Client: How does an antibody grip a site where two long, positively charged arginines sit among exposed backbone and a few greasy side chains? My target is the Activator of Hsp90 ATPase homologue 1/2-like C-terminal domain-containing protein from Plasmodiidae.

Target: MSFTIEEEYYVPPEVLFNAFTDAYTLTRLSRGSPAETDAKVGGKFSLFAGSVYGEFVEIEKPKKIFQKWRFRDWCEDDYSTVTLEFRAVKENHTLLKLTQESIPSKNKFDEGGVLERCRNGWTENLLHNIEVILGYPKKK

Starting Fv: VH: QVQLVESGAEVKKPGSSVKVSCKASGGNFSKSIFSWVRQAPGRGLEWMGRFDPYNGIANYAQNFPGRVTITADKSTSTVYMELRSLTSDDTAVYYCARETLYLAMDVWGQGTMVTVSS VL: AIRMTQSPSTLSASVGDRVTITCRASQTIRNALAWYQQKPGKAPKLLIYDATKLQSGVPSRFSGSGSGTEFTLTISSLQPDDFATYYCQQSYDATSYTFGQGTRLEIK

Co-folded model of the target and the binder:
């Protein structure tokens, strides 16, 4: 299963890109839940005190991040991929395209709704909080 | 508007435990994060720990190893702090506080005096 | 843990004075600093968050500056209500918040 989200922020691509690779900024976006990140190819990351974790597969600063991504409660070998693309649409305007693919239909407790949990987690927690907490205005 | 009301003052003996409650009203309890901060008489502020009722995650100051537990009851909008193995050095006012989105503490309880004496 | 050191420990000043209080972190905390005012027998009151941003309801004579490891709280024209103890607090590490030791501002 997969989905795509597009959002436009009124900041340069590098500013928006850094929000997804900086452990302090990610911790702020999660309202103090610890984040760790080693933003290099093969580097590991974790979000929400380890509830989400994965590995960077590709990084092209400030344009693209491609990562393996999972919730802790997924079956042991289940990984999704997340692609973040940061395209300058004009000065101080960045289009973020987020694509998550290979999402399992159920977690290790045989619970469904996994895609919606991922999508809502991105929209309600991280993408919304970029505007609210970091102050980067978002196109409505 | 958000208010935090703490439980009343307590007198405890060394070796016992104390559990202070902090009832929140106004605002959204499940989306708020709470800290506990204490202050010994004539001394500065000492952070003890924080708790996020949404995900159930707590963090504790390392100077209270294994002695502090922070919990919450969503149904009553109440946060609790339990301090175990009390000594006279634990005599202090205990504050609960709500964190802002910017990880500062903008609303504080009135403080709970805990006196530890033999 | 990130250590926060305030200076001076005690400051005497007169009404109308410009007052500055300094807070130093043992490592960079970027802008993750708050300032609090506390009067005897009362809970602390938030003044400044994110190093420079004024909390709602706080008089504009209070201002914060700095980033990284050095921060200042400034009161541009001291008022009688401002005699209190002031604390800085880092939130860079949300698993281990720390306060400065406090600065007591006394009437001269």
């Amino acid at each position: 299963m997969s989905f795509t989200i597009e959002e436009e922020y009124y900041v340069p691509p590098e500013v928006l890109f850094n929000a997804f690779t900086d452990a302090y900024t990610l911790t702020r976006l999660s309202r103090g839940s610890p984040a760790e990140t080693d933003a290099k190819v093969g580097g590991k990351f974790s979000l929400f005190a380890g509830s989400v974790y994965g590995e960077f597969v590709e990084i092209e600063k400030p344009k693209k991040i491609f990562q393996k991504w999972r919730f802790r409660d997924w079956c042991e070998d289940d990984y999704s991929t997340v692609t973040l693309e940061f395209r300058a649409v004009k000065e101080n305007h960045t289009l973020l395209k987020l694509t998550q693919e290979s999402i399992p239909s159920k977690n290790k407790f045989d619970e469904g709704g996994v895609l919606e949990r991922c999508r809502n987690g991105w929209t309600e927690n991280l993408l919304h909080n970029i505007e609210v907490i970091l102050g980067y205005p978002k196109k409505k | 508007q958000v208010q935090l009301v703490e439980s009343g003052a307590e007198v405890k003996k060394p070796g016992s435990s104390v559990k202070v409650s902090c009832k929140a009203s106004g605002g959204n309890f499940s989306k708020s994060i709470f800290s506990w901060v204490r202050q010994a008489p004539g001394r500065g502020l000492e952070w003890m720990g924080r708790f996020d009722p949404y995900n159930g995650i707590a963090n504790y100051a390392q100077n209270f190893p294994g002695r502090v537990t922070i919990t919450a009851d969503k149904s009553t909008s109440t946060v609790y702090m339990e301090l175990r193995s009390l000594t006279s050095d634990d005599t202090a006012v205990y504050y609960c506080a709500r964190e802002t989105l910017y990880l500062a503490m903008d609303v504080w309880g009135q403080g709970t005096m805990v006196t530890v004496s033999s | 843990a990130i250590r926060m050191t305030q200076s001076p420990s005690t400051l005497s000043a007169s009404v109308g004075d410009r007052v500055t209080i300094t807070c130093r972190a043992s490592q960079t905390i970027r802008n993750a600093l708050a300032w609090y005012q506390q009067k005897p027998g009362k809970a602390p009151k938030l003044l400044i968050y994110d190093a420079t941003k004024l909390q709602s309801g706080v008089p504009s004579r209070f201002s914060g500056s700095g980033s990284g490891t050095e921060f200042t709280l400034t009161i541009s024209s001291l008022q009688p209500d401002d005699f209190a103890t002031y604390y800085c607090q880092q939130s860079y590490d949300a698993t281990s918040y720390t306060f400065g030791q406090g600065t007591r501002l006394e009437i001269k």

Consultant: All structures and outcomes here are computed predictions, not measurements. H: and L: mark the binder's heavy and light chains, numbered sequentially, and unprefixed residues belong to the target.

At the start, the heavy chain surrounds the target loop at Arg31 and Gly32. The light chain packs against helical Tyr24 and loop residue Pro34, with salt bridges from L:Arg30 to Asp22 and from L:Asp50 to Arg28. This is our first baseline, the design to beat.

Client: H:Arg50, in CDR-H2, hydrogen-bonds to the backbone of Arg31 and Gly32 and lies against Gly32. Would you label H:Arg50Trp beneficial, detrimental or neutral?

Consultant: Neutral, by prediction, so the baseline stays. The binder adopts a different pose, with the tryptophan against Leu134. Hydrophobic contact there may offset the lost hydrogen bonds, but this says little about tryptophan in the original pose.

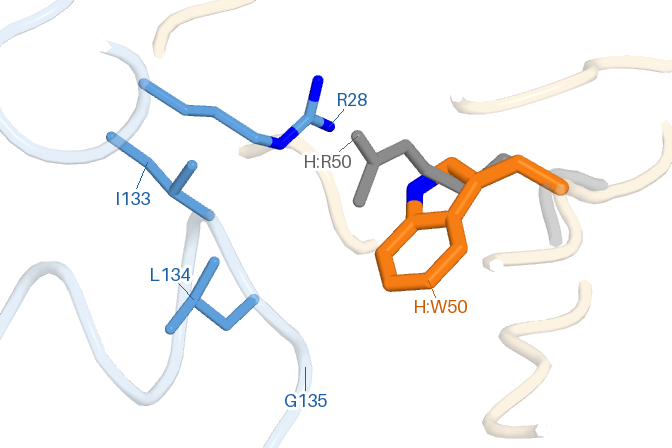
H:Arg50Trp near Arg28, Ile133 and Leu134, with the old binder laid onto the new pose; old side chains are gray, new ones orange and target residues blue. In every panel, a dashed line is a polar contact in that particular model; the text counts only contacts that most of the models share.

Client: H:Tyr54 and L:Asp93 have no stable contacts, while H:Tyr102 in CDR-H3 grazes Arg28, Val132 and Ile133. Would H:Tyr54Leu/H:Tyr102Pro/L:Asp93Ser be a gain or a loss?

Consultant: A predicted loss. The pose changes, the leucine just brushes Thr25, the serine brushes Val132, and the proline has no steady partner. Proline may distort CDR-H3, though the swaps cannot be judged separately here.

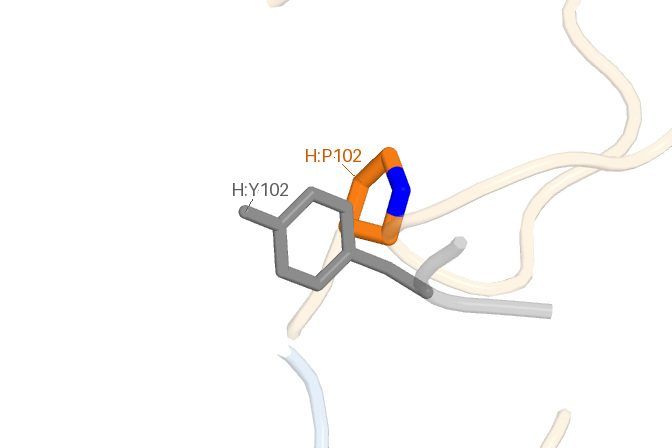
H:Tyr102Pro, with the old binder laid onto the new pose and no target residue near enough to draw.

Client: H:Lys31 in CDR-H1 makes a backbone hydrogen bond with Arg31, H:Asp52 has no steady contact, and L:Ala94 in CDR-L3 rests on Gly32. Is H:Lys31Asp/H:Asp52Thr/L:Ala94His a poorer binder than the baseline?

Consultant: Yes, far poorer in the prediction. No reliable pose emerges, so there are no new contacts to interpret. Histidine may crowd the target loop, but any of these swaps could contribute.

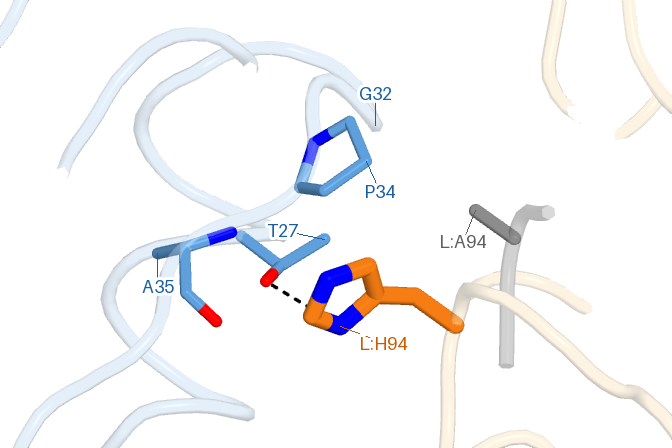
L:Ala94His beside Thr27, Gly32, Pro34 and Ala35.

Client: H:Arg50 holds that loop's backbone, H:Asn55 skims Ser33, and L:Tyr92 lies against Tyr24. Is H:Arg50Glu/H:Asn55Gly/L:Tyr92Gly likely to be harmful?

Consultant: Yes, it is predicted to be very harmful, and the model cannot place the binder with confidence. Glutamate cannot donate hydrogen bonds to backbone carbonyls, and glycine removes the ring that meets Tyr24. Either is a plausible cause.

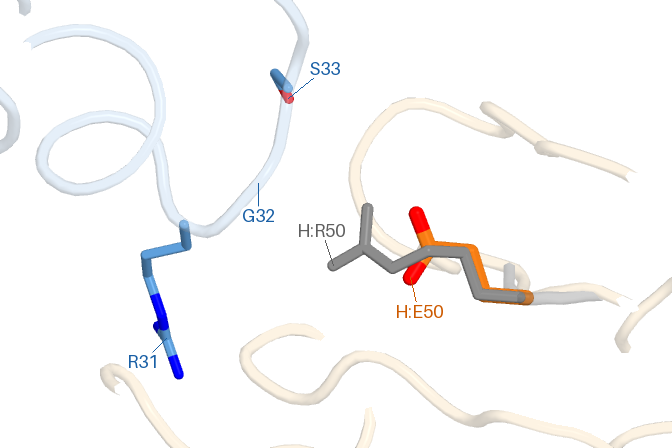
H:Arg50Glu near Arg31, Gly32 and Ser33, with the variant laid onto the baseline pose.

Client: Back to H:Tyr102 and its glancing contacts with Arg28, Val132 and Ile133. Is my colleague right that H:Tyr102Arg binds more poorly?

Consultant: No, predicted binding is comparable, and the baseline stands. The arginine hydrogen-bonds to the backbone of Val132 and Ile133 and packs against Ile133, while H:Asp52 gains a salt bridge to Arg31. But the new positive charge sits close to Arg28, which may cancel those gains.

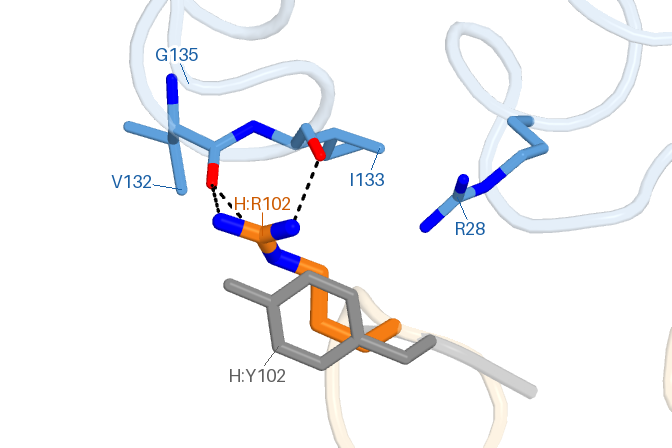
H:Tyr102Arg among Arg28, Val132, Ile133 and Gly135.

Client: L:Ala94 rests on Gly32. Which label fits L:Ala94Asn: beneficial, detrimental or neutral?

Consultant: Detrimental, the model predicts. The asparagine touches Thr27 and Pro34 and hydrogen-bonds to the Gly32 backbone. H:Asp52 also pairs with Arg31, and H:Tyr102 settles against Arg28. However, the L:Asn31 hydrogen bond to Tyr24 and the L:Asp50 salt bridge to Arg28 disappear. Fitting the larger side chain seems to cost the light chain more than it gains.

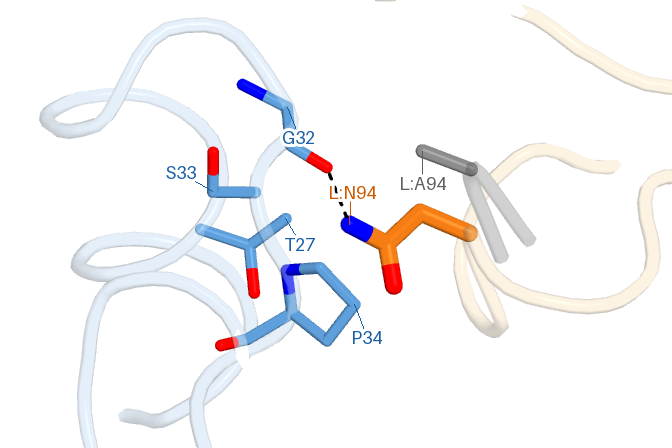
L:Ala94Asn beside Thr27, Gly32, Ser33 and Pro34.

Client: H:Tyr54, in CDR-H2, has no steady partner. Would H:Tyr54Leu alone be a gain or a loss?

Consultant: A predicted gain, and it becomes the baseline. The leucine packs against Arg31, H:Asp52 forms its salt bridge to Arg31, and H:Ile57 reaches Phe48. Arginine's hydrocarbon stem makes a good partner for leucine, which may let this loop sit closer. The earlier loss with this swap therefore probably involves its companions.

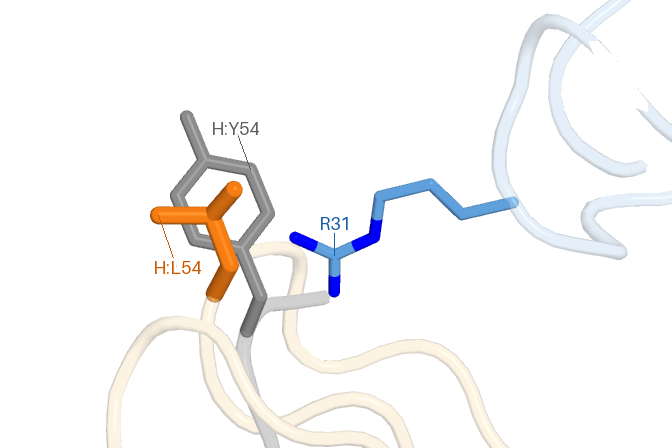
H:Tyr54Leu next to Arg31.

Client: H:Ala58 and L:Tyr97 make no lasting target contact, and H:Tyr102 still grazes Arg28, Val132 and Ile133. Is H:Ala58Thr/H:Tyr102His/L:Tyr97Trp a poorer binder than this baseline?

Consultant: No, it is predicted to bind better, and all these swaps carry forward. The histidine hydrogen-bonds to Arg28, while the threonine and tryptophan have no steady target contact. L:Asn31 loses its bond to Tyr24, and L:Ala94 leaves Gly32, now resting on Pro34. An uncharged histidine can accept a hydrogen bond from arginine, which is an attractive explanation, but the other swaps could help by shaping the binder.

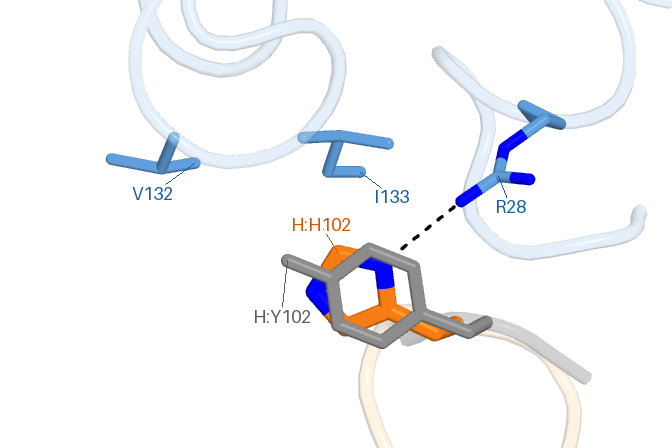
H:Tyr102His with Arg28, Val132 and Ile133.

Client: H:Arg50 now bonds to the Arg31 backbone, both it and H:Leu103 lie against Gly32, and L:Ala94 touches Pro34. Is H:Arg50Lys/H:Leu103Ile/L:Ala94Arg likely to be harmful?

Consultant: Yes, severely so by prediction, with no trustworthy pose. Lysine lacks arginine's flat hydrogen-bonding group, isoleucine branches near the backbone, and the new arginine brings bulk and positive charge to an already positive site. Their effects cannot be separated.

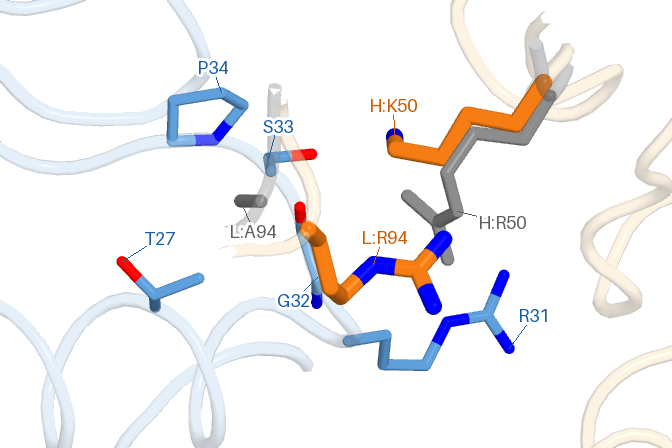
L:Ala94Arg and H:Arg50Lys near Thr27 and the Arg31 to Pro34 loop, with the variant laid onto the baseline pose.

Client: In CDR-H3, H:Leu101 packs against Arg31 and Ile133, and H:Leu103 against Gly32, while L:Ala94 meets Pro34. My colleague thinks H:Leu101Ile/H:Leu103Val/L:Ala94Val binds more poorly. Is that true?

Consultant: Yes, the prediction backs your colleague by a wide margin. The pose shifts: H:Ile101 only brushes Arg31, H:Val103 packs against Arg31, and L:Val94 has no stable contact. The H:Asp52 salt bridge, the H:His102 hydrogen bond and H:Asn59's contact with Pro34 all go. Every new residue is beta-branched, which suggests that shape matters as well as hydrophobicity.

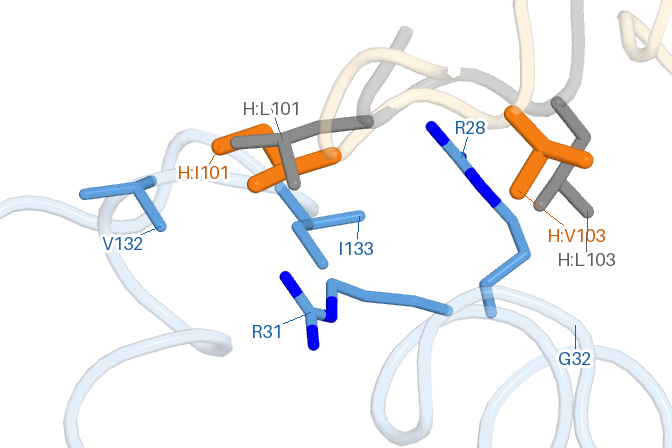
H:Leu101Ile and H:Leu103Val near Arg28, Arg31, Gly32, Val132 and Ile133.

Client: H:Leu101 spans Arg31 and Ile133. Is H:Leu101Val by itself beneficial, detrimental or neutral?

Consultant: Detrimental, as modelled. Valine keeps Ile133 but loses Arg31, so leucine's extra reach appears necessary to touch both.

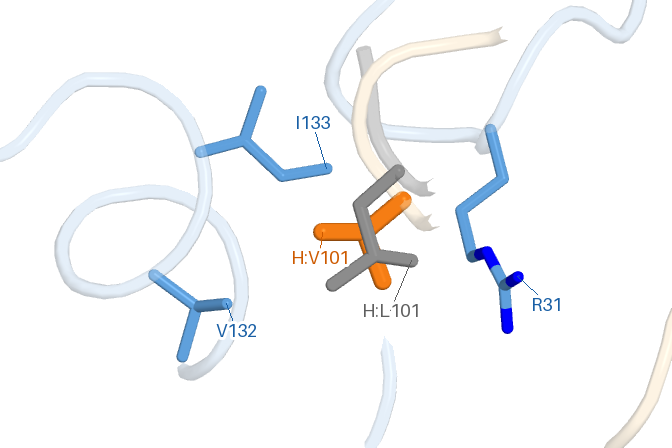
H:Leu101Val with Arg31, Val132 and Ile133.

Client: H:Ile57, in CDR-H2, leans on Phe48. Would H:Ile57Val be a gain or a loss?

Consultant: Neither is predicted, so isoleucine stays. Valine still meets Phe48 and also touches Ser33. Shortening is probably tolerated here because the hydrophobic contact survives.

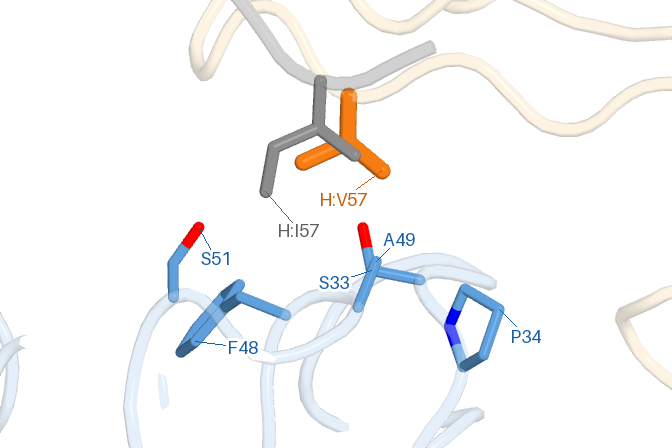
H:Ile57Val near Ser33, Pro34, Phe48, Ala49 and Ser51.

Client: L:Ala32, in CDR-L1, sits against Tyr24. Is L:Ala32Tyr a poorer binder than the baseline?

Consultant: Yes, it is expected to be poorer. The binder takes another pose, where the tyrosine packs against Arg31 and His128 and hydrogen-bonds to Asn129. The original arrangement probably has no room for a ring beside Tyr24.

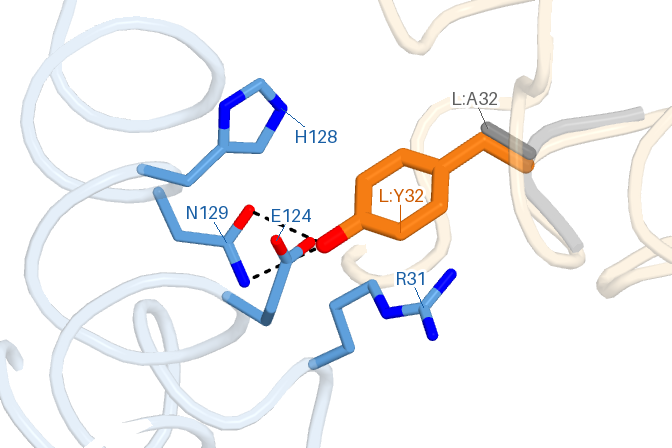
L:Ala32Tyr near Arg31, Glu124, His128 and Asn129, with the old binder laid onto the new pose.

Client: L:Tyr92, in CDR-L3, also packs against Tyr24. Is L:Tyr92Phe likely to be harmful?

Consultant: No, it is predicted to be neutral, leaving the baseline unchanged. Phenylalanine keeps the contact with Tyr24, suggesting that the hydroxyl contributes little.

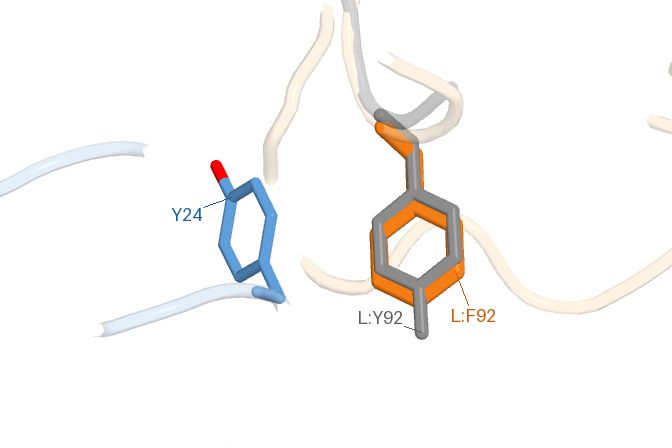
L:Tyr92Phe beside Tyr24.

Client: H:Asp52 forms a salt bridge with Arg31. Is it true, as my colleague thinks, that H:Asp52Tyr binds more poorly?

Consultant: No, computed binding is comparable, and aspartate stays. The tyrosine only skims Arg31, and H:Asn59 loses Pro34. Meanwhile H:Leu101 gains Val132, H:Leu103 gains Arg31, and L:Asn31 bonds to Tyr24 again. These may compensate, so the salt bridge looks replaceable.

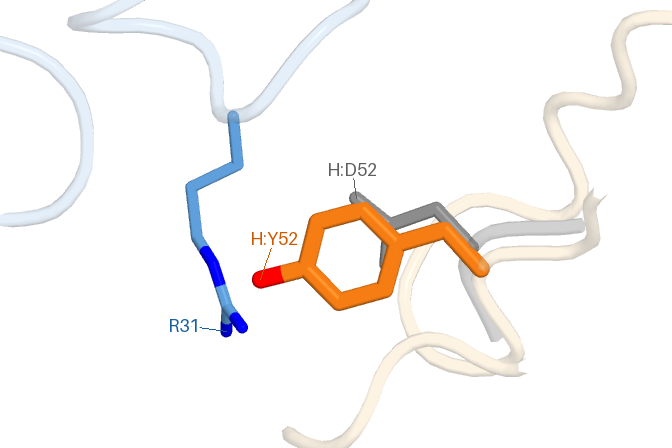
H:Asp52Tyr next to Arg31.

Client: Which design comes out best overall?

Consultant: The one carrying H:Tyr54Leu/H:Ala58Thr/H:Tyr102His/L:Tyr97Trp. It is predicted to bind far better than the start, with moderate confidence in the modelled interface.

Final Fv: VH: QVQLVESGAEVKKPGSSVKVSCKASGGNFSKSIFSWVRQAPGRGLEWMGRFDPLNGITNYAQNFPGRVTITADKSTSTVYMELRSLTSDDTAVYYCARETLHLAMDVWGQGTMVTVSS VL: AIRMTQSPSTLSASVGDRVTITCRASQTIRNALAWYQQKPGKAPKLLIYDATKLQSGVPSRFSGSGSGTEFTLTISSLQPDDFATYYCQQSYDATSWTFGQGTRLEIK

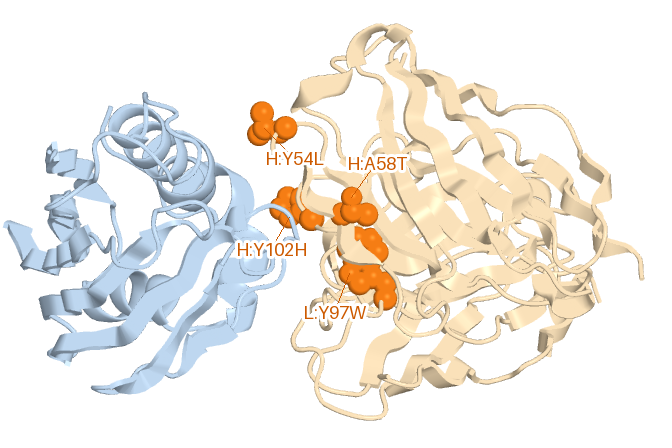
The whole final complex, with the target pale blue, the binder pale orange and side chains that differ from the start as orange spheres.

Client: So what does this target want from a binder?

Consultant: The predictions favor hydrophobic packing around Arg31, from H:Ile33 and from a leucine at H:101 long enough to reach Ile133 too. Leucine is also favored over tyrosine at H:54, although its own contact is not among the final model's main ones. H:Lys31, H:Arg50 and H:Asn59 supply hydrogen bonds along the Arg31 and Gly32 backbone, and H:Leu103 covers Gly32. Arg28 is met by acidic L:Asp50 and by H:His102, whose benefit is seen only alongside other swaps.

Tyr24 suits a small residue at L:32 and an aromatic ring at L:92, with L:Arg30 alongside pairing with Asp22. Pro34 meets the compact L:Ala94 and L:Thr95, and Phe48 accepts isoleucine or valine at H:57.

The predictions argue against shortening H:101 or enlarging L:32. They also favor keeping L:94 small, since every design that enlarges it fares worse, though only asparagine is tested alone. A positive charge beside Arg28 brings no net predicted gain, and new contacts are of little use when they displace the ones already holding the site.